Scientist: The starting design is an 83-residue minibinder against a putative Fis-like DNA-binding protein from Gammaproteobacteria.

Target: MTKPLAKDPSTCAELGVAAEHTTAPLSDCVSQALADYFEQLEGHPAANLYEMLMTEVEVPLLKATLAHTNGNQSRAAEILGINRGTLRKKLKLYGL

Starting design: HNATPAQRREIETLTILIAAFKEAAEGMQRKIDALEKKIAKEKSKKNLPKKITLLVQRKLLRNFFKKIHAKSIEMKEEVLAAI

The predicted pose of the binder on its target:
């Protein structure tokens, strides 16, 4: 037989906990999640993808870096690996 | 002995990322909750394309939340092992 049906034990919470600890690179996880997203859209329009995902990651990253440098934008840009002009533009965009 | 400058920068980077990923996971959970409310309002089958979009968006955010949360835990363990 070519495909076994998923056979769910109706009550095992231990399996769910074990599955949460992954070592896969984040980039692979992002790529796979996006591939699944576009497949499941089935041609329906994708909307606000950048805002939906990137602001939820980028805003906390900028805020945490600035907090670490006590508001020093030059030091924060160095840590982030982007130039200061790019950082200031992003901060204005997000109202930070 | 003291950590090398490279080790200190690595720990610094991980510490920033841990805080950022925790906040990102919380933000994604808030968006998931909002999508669940929108999906609950879309009971009519005449709006099926909109409901499909909302369901797929929710699944994408759940996948991201799971991975970000797991990565945050992994980074916390790495920092604790280094100190």
């Amino acid at each position: 037989m070519t495909k076994p049906l998923a056979k769910d034990p109706s009550t095992c919470a231990e399996l769910g906990v074990a599955a949460e600890h992954t070592t896969a690179p984040l980039s692979d996880c992002v790529s796979q999640a996006l591939a699944d997203y576009f497949e499941q859209l089935e041609g329906h329009p994708a909307a606000n993808l950048y805002e939906m995902l990137m602001t939820e990651v980028e805003v906390p990253l900028l805020k945490a870096t600035l907090a670490h440098t006590n508001g020093n934008q030059s030091r924060a840009a160095e840590i982030l690996g982007i130039n200061r002009g790019t950082l200031r533009k992003k901060l204005k965009l997000y109202g930070l | 002995h003291n950590a090398t400058p490279a080790q200190r920068r690595e720990i610094e980077t991980l510490t920033i990322l841990i805080a950022a990923f925790k906040e990102a996971a919380e933000g994604m959970q808030r968006k998931i909750d909002a999508l669940e409310k929108k999906i609950a309002k879309e009971k009519s089958k005449k709006n099926l394309p909109k409901k499909i979009t909302l369901l797929v968006q929710r699944k994408l955010l759940r996948n991201f939340f799971k991975k970000i949360h797991a990565k945050s835990i992994e980074m916390k363990e790495e920092v604790l092992a280094a100190i």

How does it sit?

Colleague: Both binder helices lie against the target. On the first, I16 and A20 cover target P60, L61, A64 and I79, while E12 hydrogen-bonds to target H68 and K31 forms a salt bridge with target E56. On the second, V56, L60, F64 and I68 follow a largely hydrophobic strip that includes target L26, V30, Y37 and L53. All structures and outcomes here are computed predictions about the interface, not measurements.

Scientist: What does E74Q do on the second helix?

Colleague: It is predicted to be tolerated, with no gain. Either side chain only grazes target T22 and T23, so the charge seems to matter little. The starting design stays.

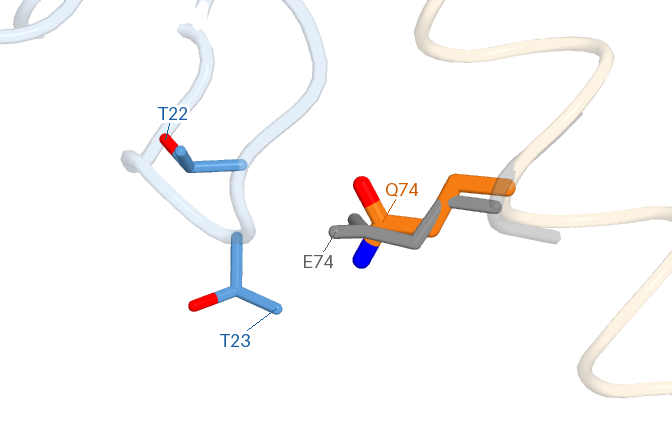
E74Q beside target T22 and T23, with the old side chain gray, the new one orange and target residues blue. Each close-up shows one of several predicted models, with close polar atoms joined by dashes; the text follows the consensus of the predictions, so the two can differ.

Scientist: And A24K, on the first helix?

Colleague: That swap is predicted to be severely damaging and is dropped. The alanine sits just off target E56, V57 and P60, and with lysine there is no reliable docked arrangement. A long, charged side chain probably cannot fit there.

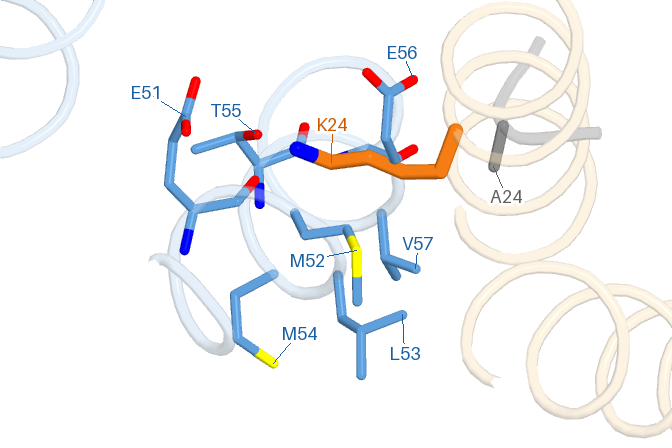
A24K laid onto the earlier design's pose, with target residues E51 through V57.

Scientist: What about G27R, a turn further along?

Colleague: This variant is predicted to bind more tightly and becomes the best design so far. Glycine hardly reaches target E56, whereas arginine forms a salt bridge with it and lies against target V59 and P60. Arginine plausibly suits the spot because it carries a positive tip on a flexible, partly hydrophobic stem. Binder E23 also gains a salt bridge to target K63, and binder A24 meets target V57.

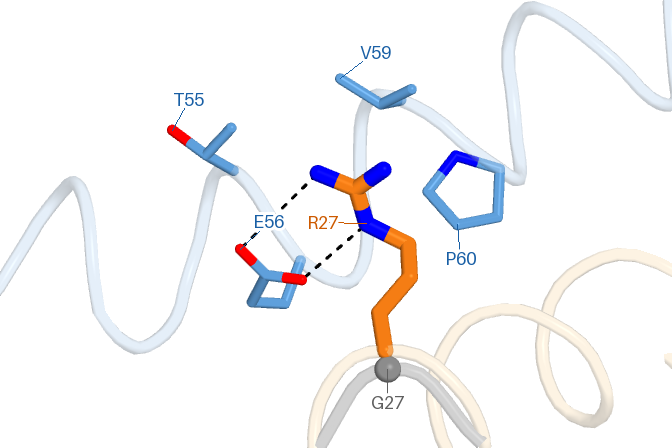
G27R with target T55, E56, V59 and P60.

Scientist: Suppose that arginine becomes phenylalanine, R27F?

Colleague: Predicted binding is much weaker, so arginine stays. Its contacts with target E56, V59 and P60 give way to a complex that cannot be placed with confidence. Since glycine docks without a salt bridge, the rigid, bulky ring is the likelier problem.

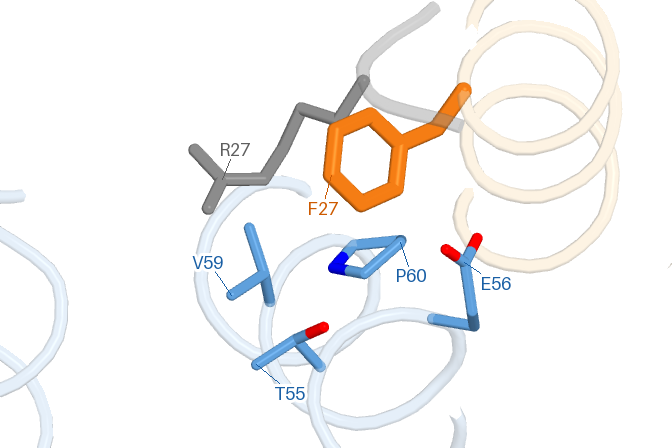
R27F with target T55, E56, V59 and P60.

Scientist: How does E12I fare, early in the first helix?

Colleague: It is predicted to bind more weakly and is set aside. Isoleucine still touches target H68 but cannot make glutamate's hydrogen bond, which suggests that polar pairing matters here. Binder K31 also loses a hydrogen bond to the backbone of target E51.

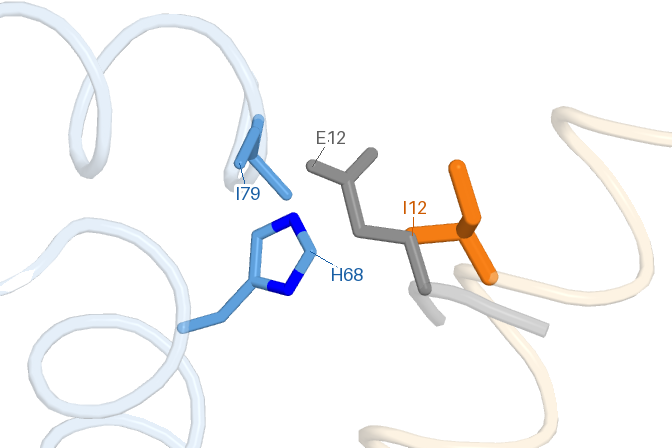
E12I with target H68 and I79.

Scientist: What happens with R58Y, on the second helix?

Colleague: The swap is predicted to be advantageous, and we carry it forward. Arginine has no lasting partner, while tyrosine rests against target M52, and aromatic rings pair well with methionine. The pose shifts too: binder T53 gains a hydrogen bond to target H44 and contact with target P45, while binder F21, E23 and A24 lose packing against target L26, K63 and V57, respectively. The benefit may come from both the ring and the repositioning.

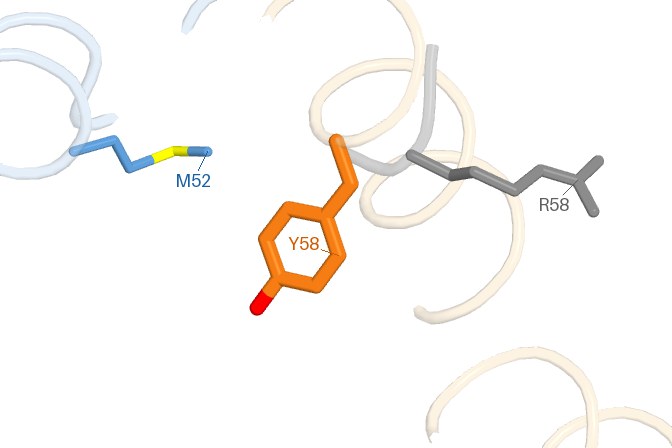
R58Y near target M52, with the old binder laid onto the new pose.

Scientist: And S72L, further down that helix?

Colleague: Tighter binding is predicted, making this the best design so far. Serine only brushes target L26, whereas leucine settles against it, probably burying more hydrophobic surface. Binder K67 gains contact with target A33, although binder E23 loses its salt bridge to target K63.

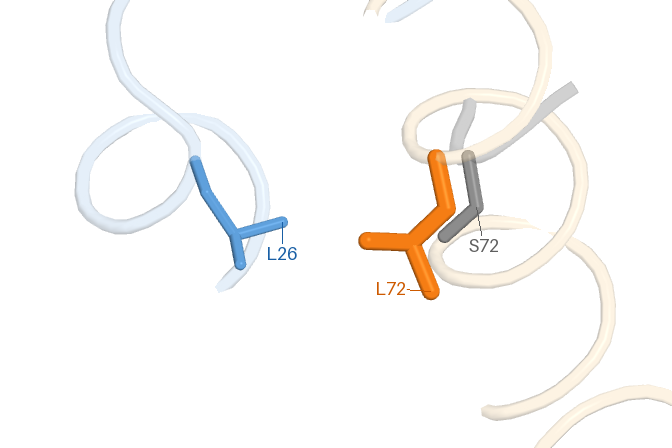
S72L with target L26.

Scientist: What does E78A do, near the binder's end?

Colleague: Predicted binding is about the same, so it is not kept. Glutamate skims target H21, T22 and T23, and alanine skims only T23, leaving little to lose in this design.

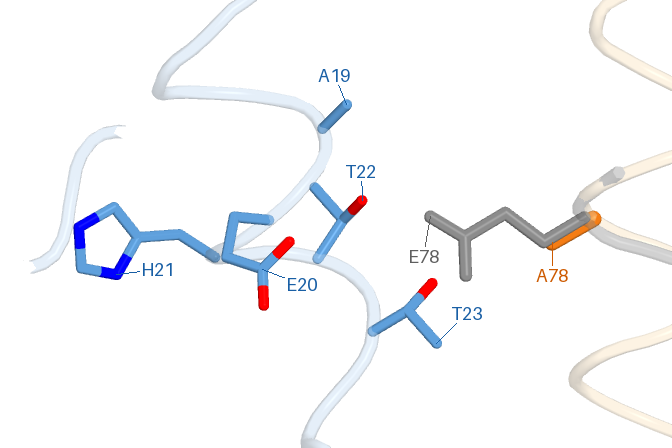
E78A with target residues A19 through T23.

Scientist: How about F65L, midway along the second helix?

Colleague: It is predicted to be tolerated, and phenylalanine stays. The ring lies against target L53, E56 and V57, while leucine only just reaches L53 and V57. The contacts do not explain why that loss costs so little.

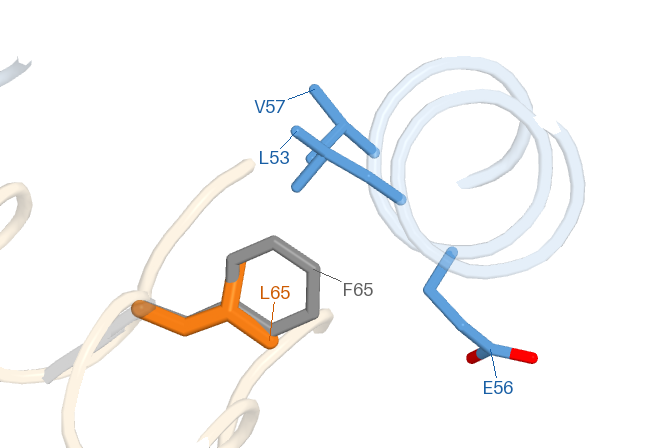
F65L with target L53, E56 and V57.

Scientist: This trial combines D33N on the first helix with Q57R and L60G on the second. What follows?

Colleague: Together they are predicted to bind more tightly, and all three are carried forward. Binder position 33 stays clear of the target. Arginine 57 keeps glutamine's hydrogen bond to the backbone of target P45 and adds contact with target A47. Glycine 60 gives up leucine's packing against target Y37, Q40 and L41, while binder V56 gains target L41 and binder E78 gains target T23. Removing bulk may let the helix settle differently, but no single swap can take the credit.

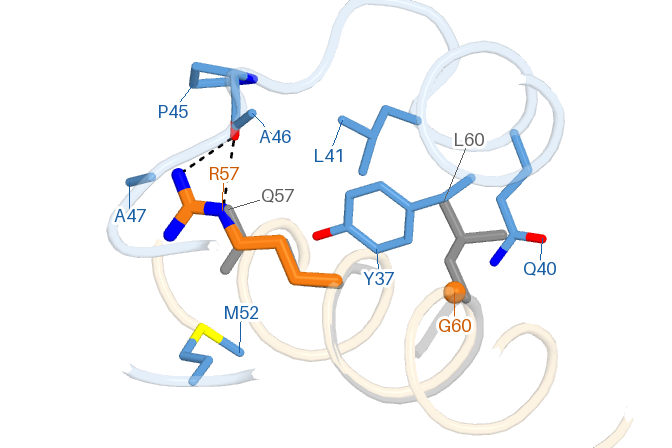
Q57R and L60G with target Y37, Q40, L41, P45, A46, A47 and M52.

Scientist: What does E74Q do in this new background?

Colleague: The prediction is essentially unchanged, so glutamate remains. Neither side chain now holds on to the target.

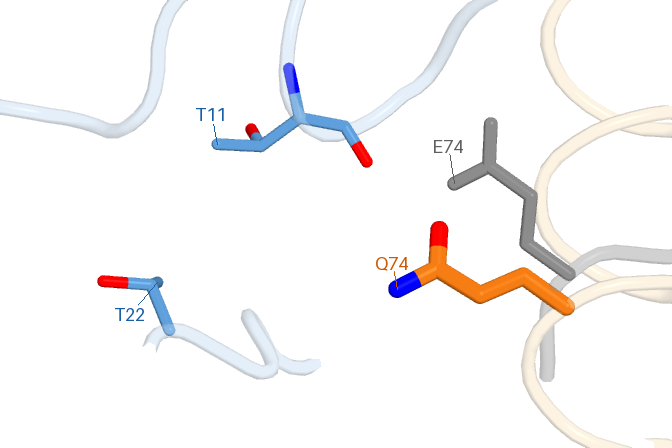
E74Q with target T11 and T22.

Scientist: And I73V, next door?

Colleague: That is predicted to be neutral and is not adopted. Both residues sit away from the target, so trimming the side chain removes no contact.

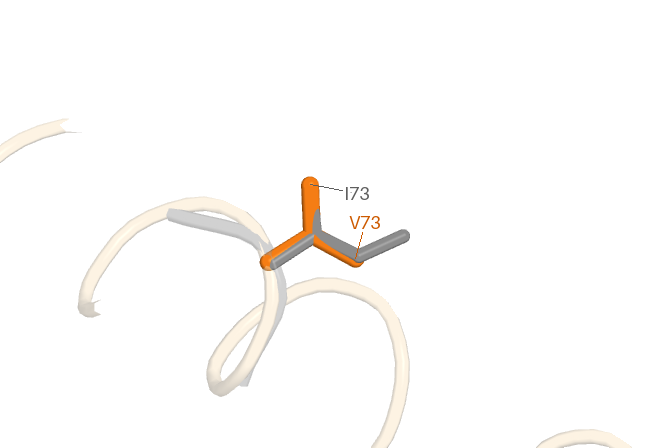
I73V, with no target residue close enough to draw.

Scientist: What about L54R, early in the second helix?

Colleague: It is predicted to bind about as well, and leucine stays. Neither residue engages the target. Binder E78 loses its packing against target T23, at no evident cost.

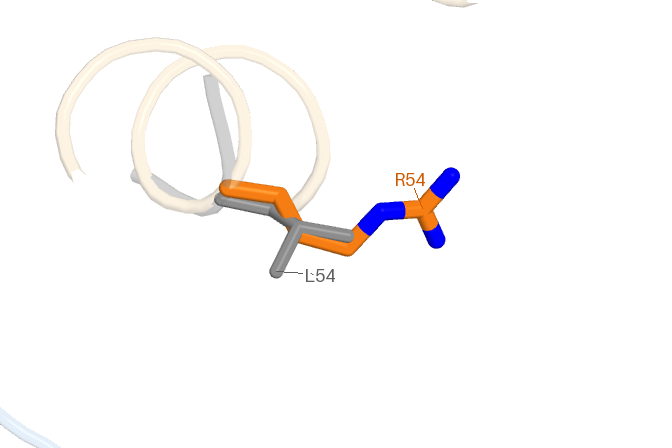
L54R, with no target residue near enough to show.

Scientist: How do A20L on the first helix and K71L and E78H on the second fare together?

Colleague: The combination is predicted to bind far more weakly and is discarded. Leucine 20 touches target P60 and L61, as alanine does. Leucine 71 keeps target C29 and adds C12, but loses lysine's hydrogen bond to the backbone of target A24. Histidine 78 loses glutamate's hydrogen bond to target T23 and only grazes target E20 and H21.

Binder A24 gains target E56, but binder E12 comes off target H68 and binder I16 leaves target A64. The larger residue at 20 may pry the first helix away, though this trial cannot separate that from the lost hydrogen bonds.

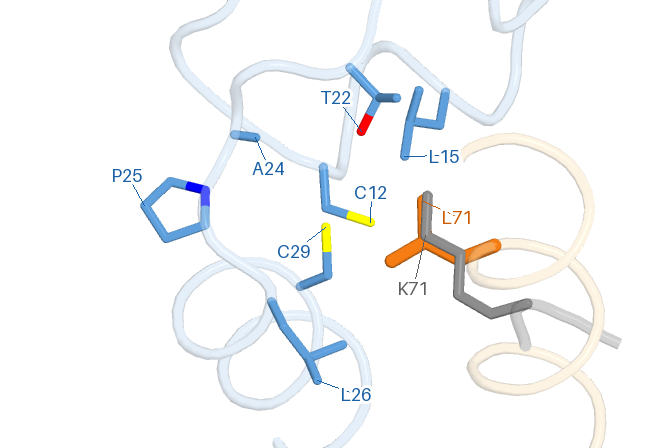
K71L with target C12, L15, T22, A24, P25, L26 and C29.

Scientist: And L80I, near the binder's tail?

Colleague: No real change is predicted, so it is left out. Neither side chain has a regular partner on the target.

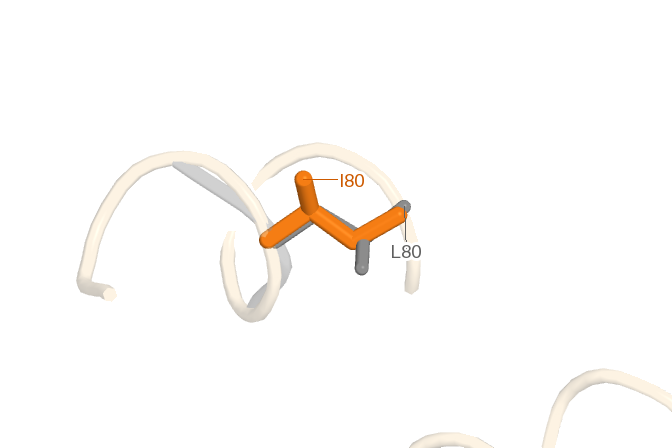
L80I, with no target residue within drawing range.

Scientist: What does E23L do on the first helix?

Colleague: It is predicted to be tolerated without helping, so glutamate stays. Glutamate leans on target P60, while leucine only brushes P60 and A64. Binder A24 picks up contact with target P60 as binder R27 loses it, which may even things out.

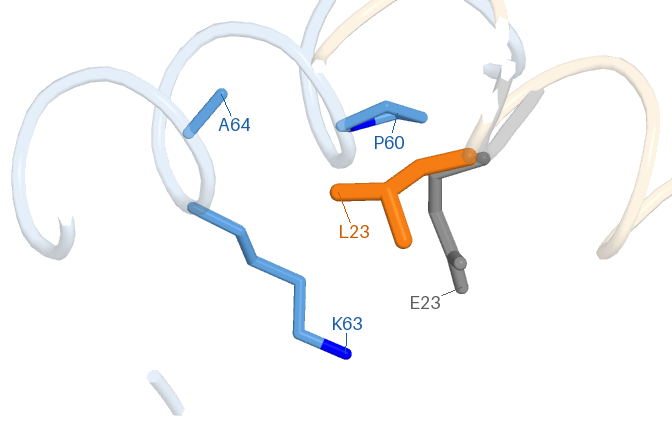
E23L with target P60, K63 and A64.

Scientist: What about R27G, K43E and F65L together?

Colleague: Predicted binding holds about level, and none is kept. Glycine 27 gives up the salt bridge to target E56 and the packing against V59 and P60. Binder position 43, in the loop, touches nothing either way, and leucine 65 again loosens contact with target L53, E56 and V57. Binder K31 gains packing against target E56, and binder N63 against target Q40. These may compensate, so the arginine looks dispensable in this combination.

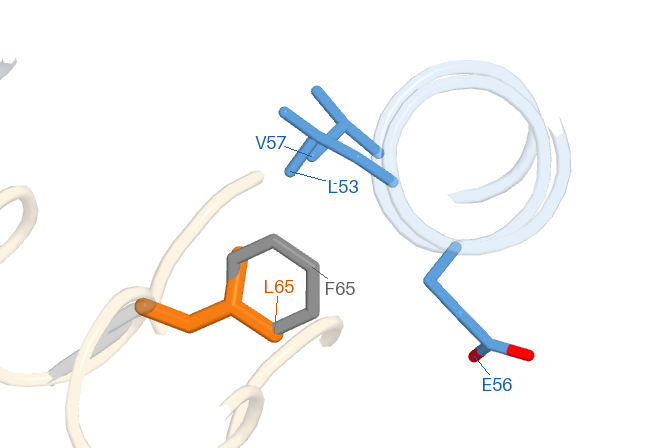
F65L with target L53, E56 and V57.

Scientist: Which design comes out best overall?

Colleague: The one carrying G27R, D33N, Q57R, R58Y, L60G and S72L. It is predicted to bind far more tightly than the start, with a confidently modelled interface.

Final design: HNATPAQRREIETLTILIAAFKEAAERMQRKINALEKKIAKEKSKKNLPKKITLLVRYKGLRNFFKKIHAKLIEMKEEVLAAI

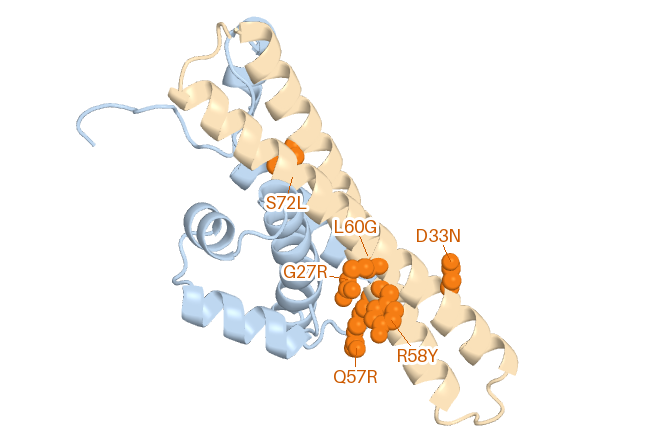
The whole final complex, with the target pale blue, the binder pale orange and side chains that differ from the start as orange spheres.

Scientist: So what does this target want from a binder?

Colleague: The predictions favor hydrophobic coverage from both helices. Binder Y58 against target M52 and binder L72 against target L26 each help as single swaps. Binder I16 near target A64 and I79, L61 near M52, and F64 near V30 and L53 also carry the modelled interface, though they are never varied.

Around that core, the predictions favor polar partners: binder E12 for target H68 and R75, and binder R27 and K31 for target E56, although R27 is not always needed. Binder R57 and K71 hydrogen-bond to the target backbone, but their individual worth is unresolved, as is that of G60.

They disfavor lysine at binder position 24, phenylalanine at 27, isoleucine at 12, and the combination of A20L, K71L and E78H. Where the first helix crosses target E56 to L61, small or well-placed flexible side chains look safest. Binder positions 54, 73, 74 and 80 lie largely off the interface, and the swaps tried there bring no predicted gain.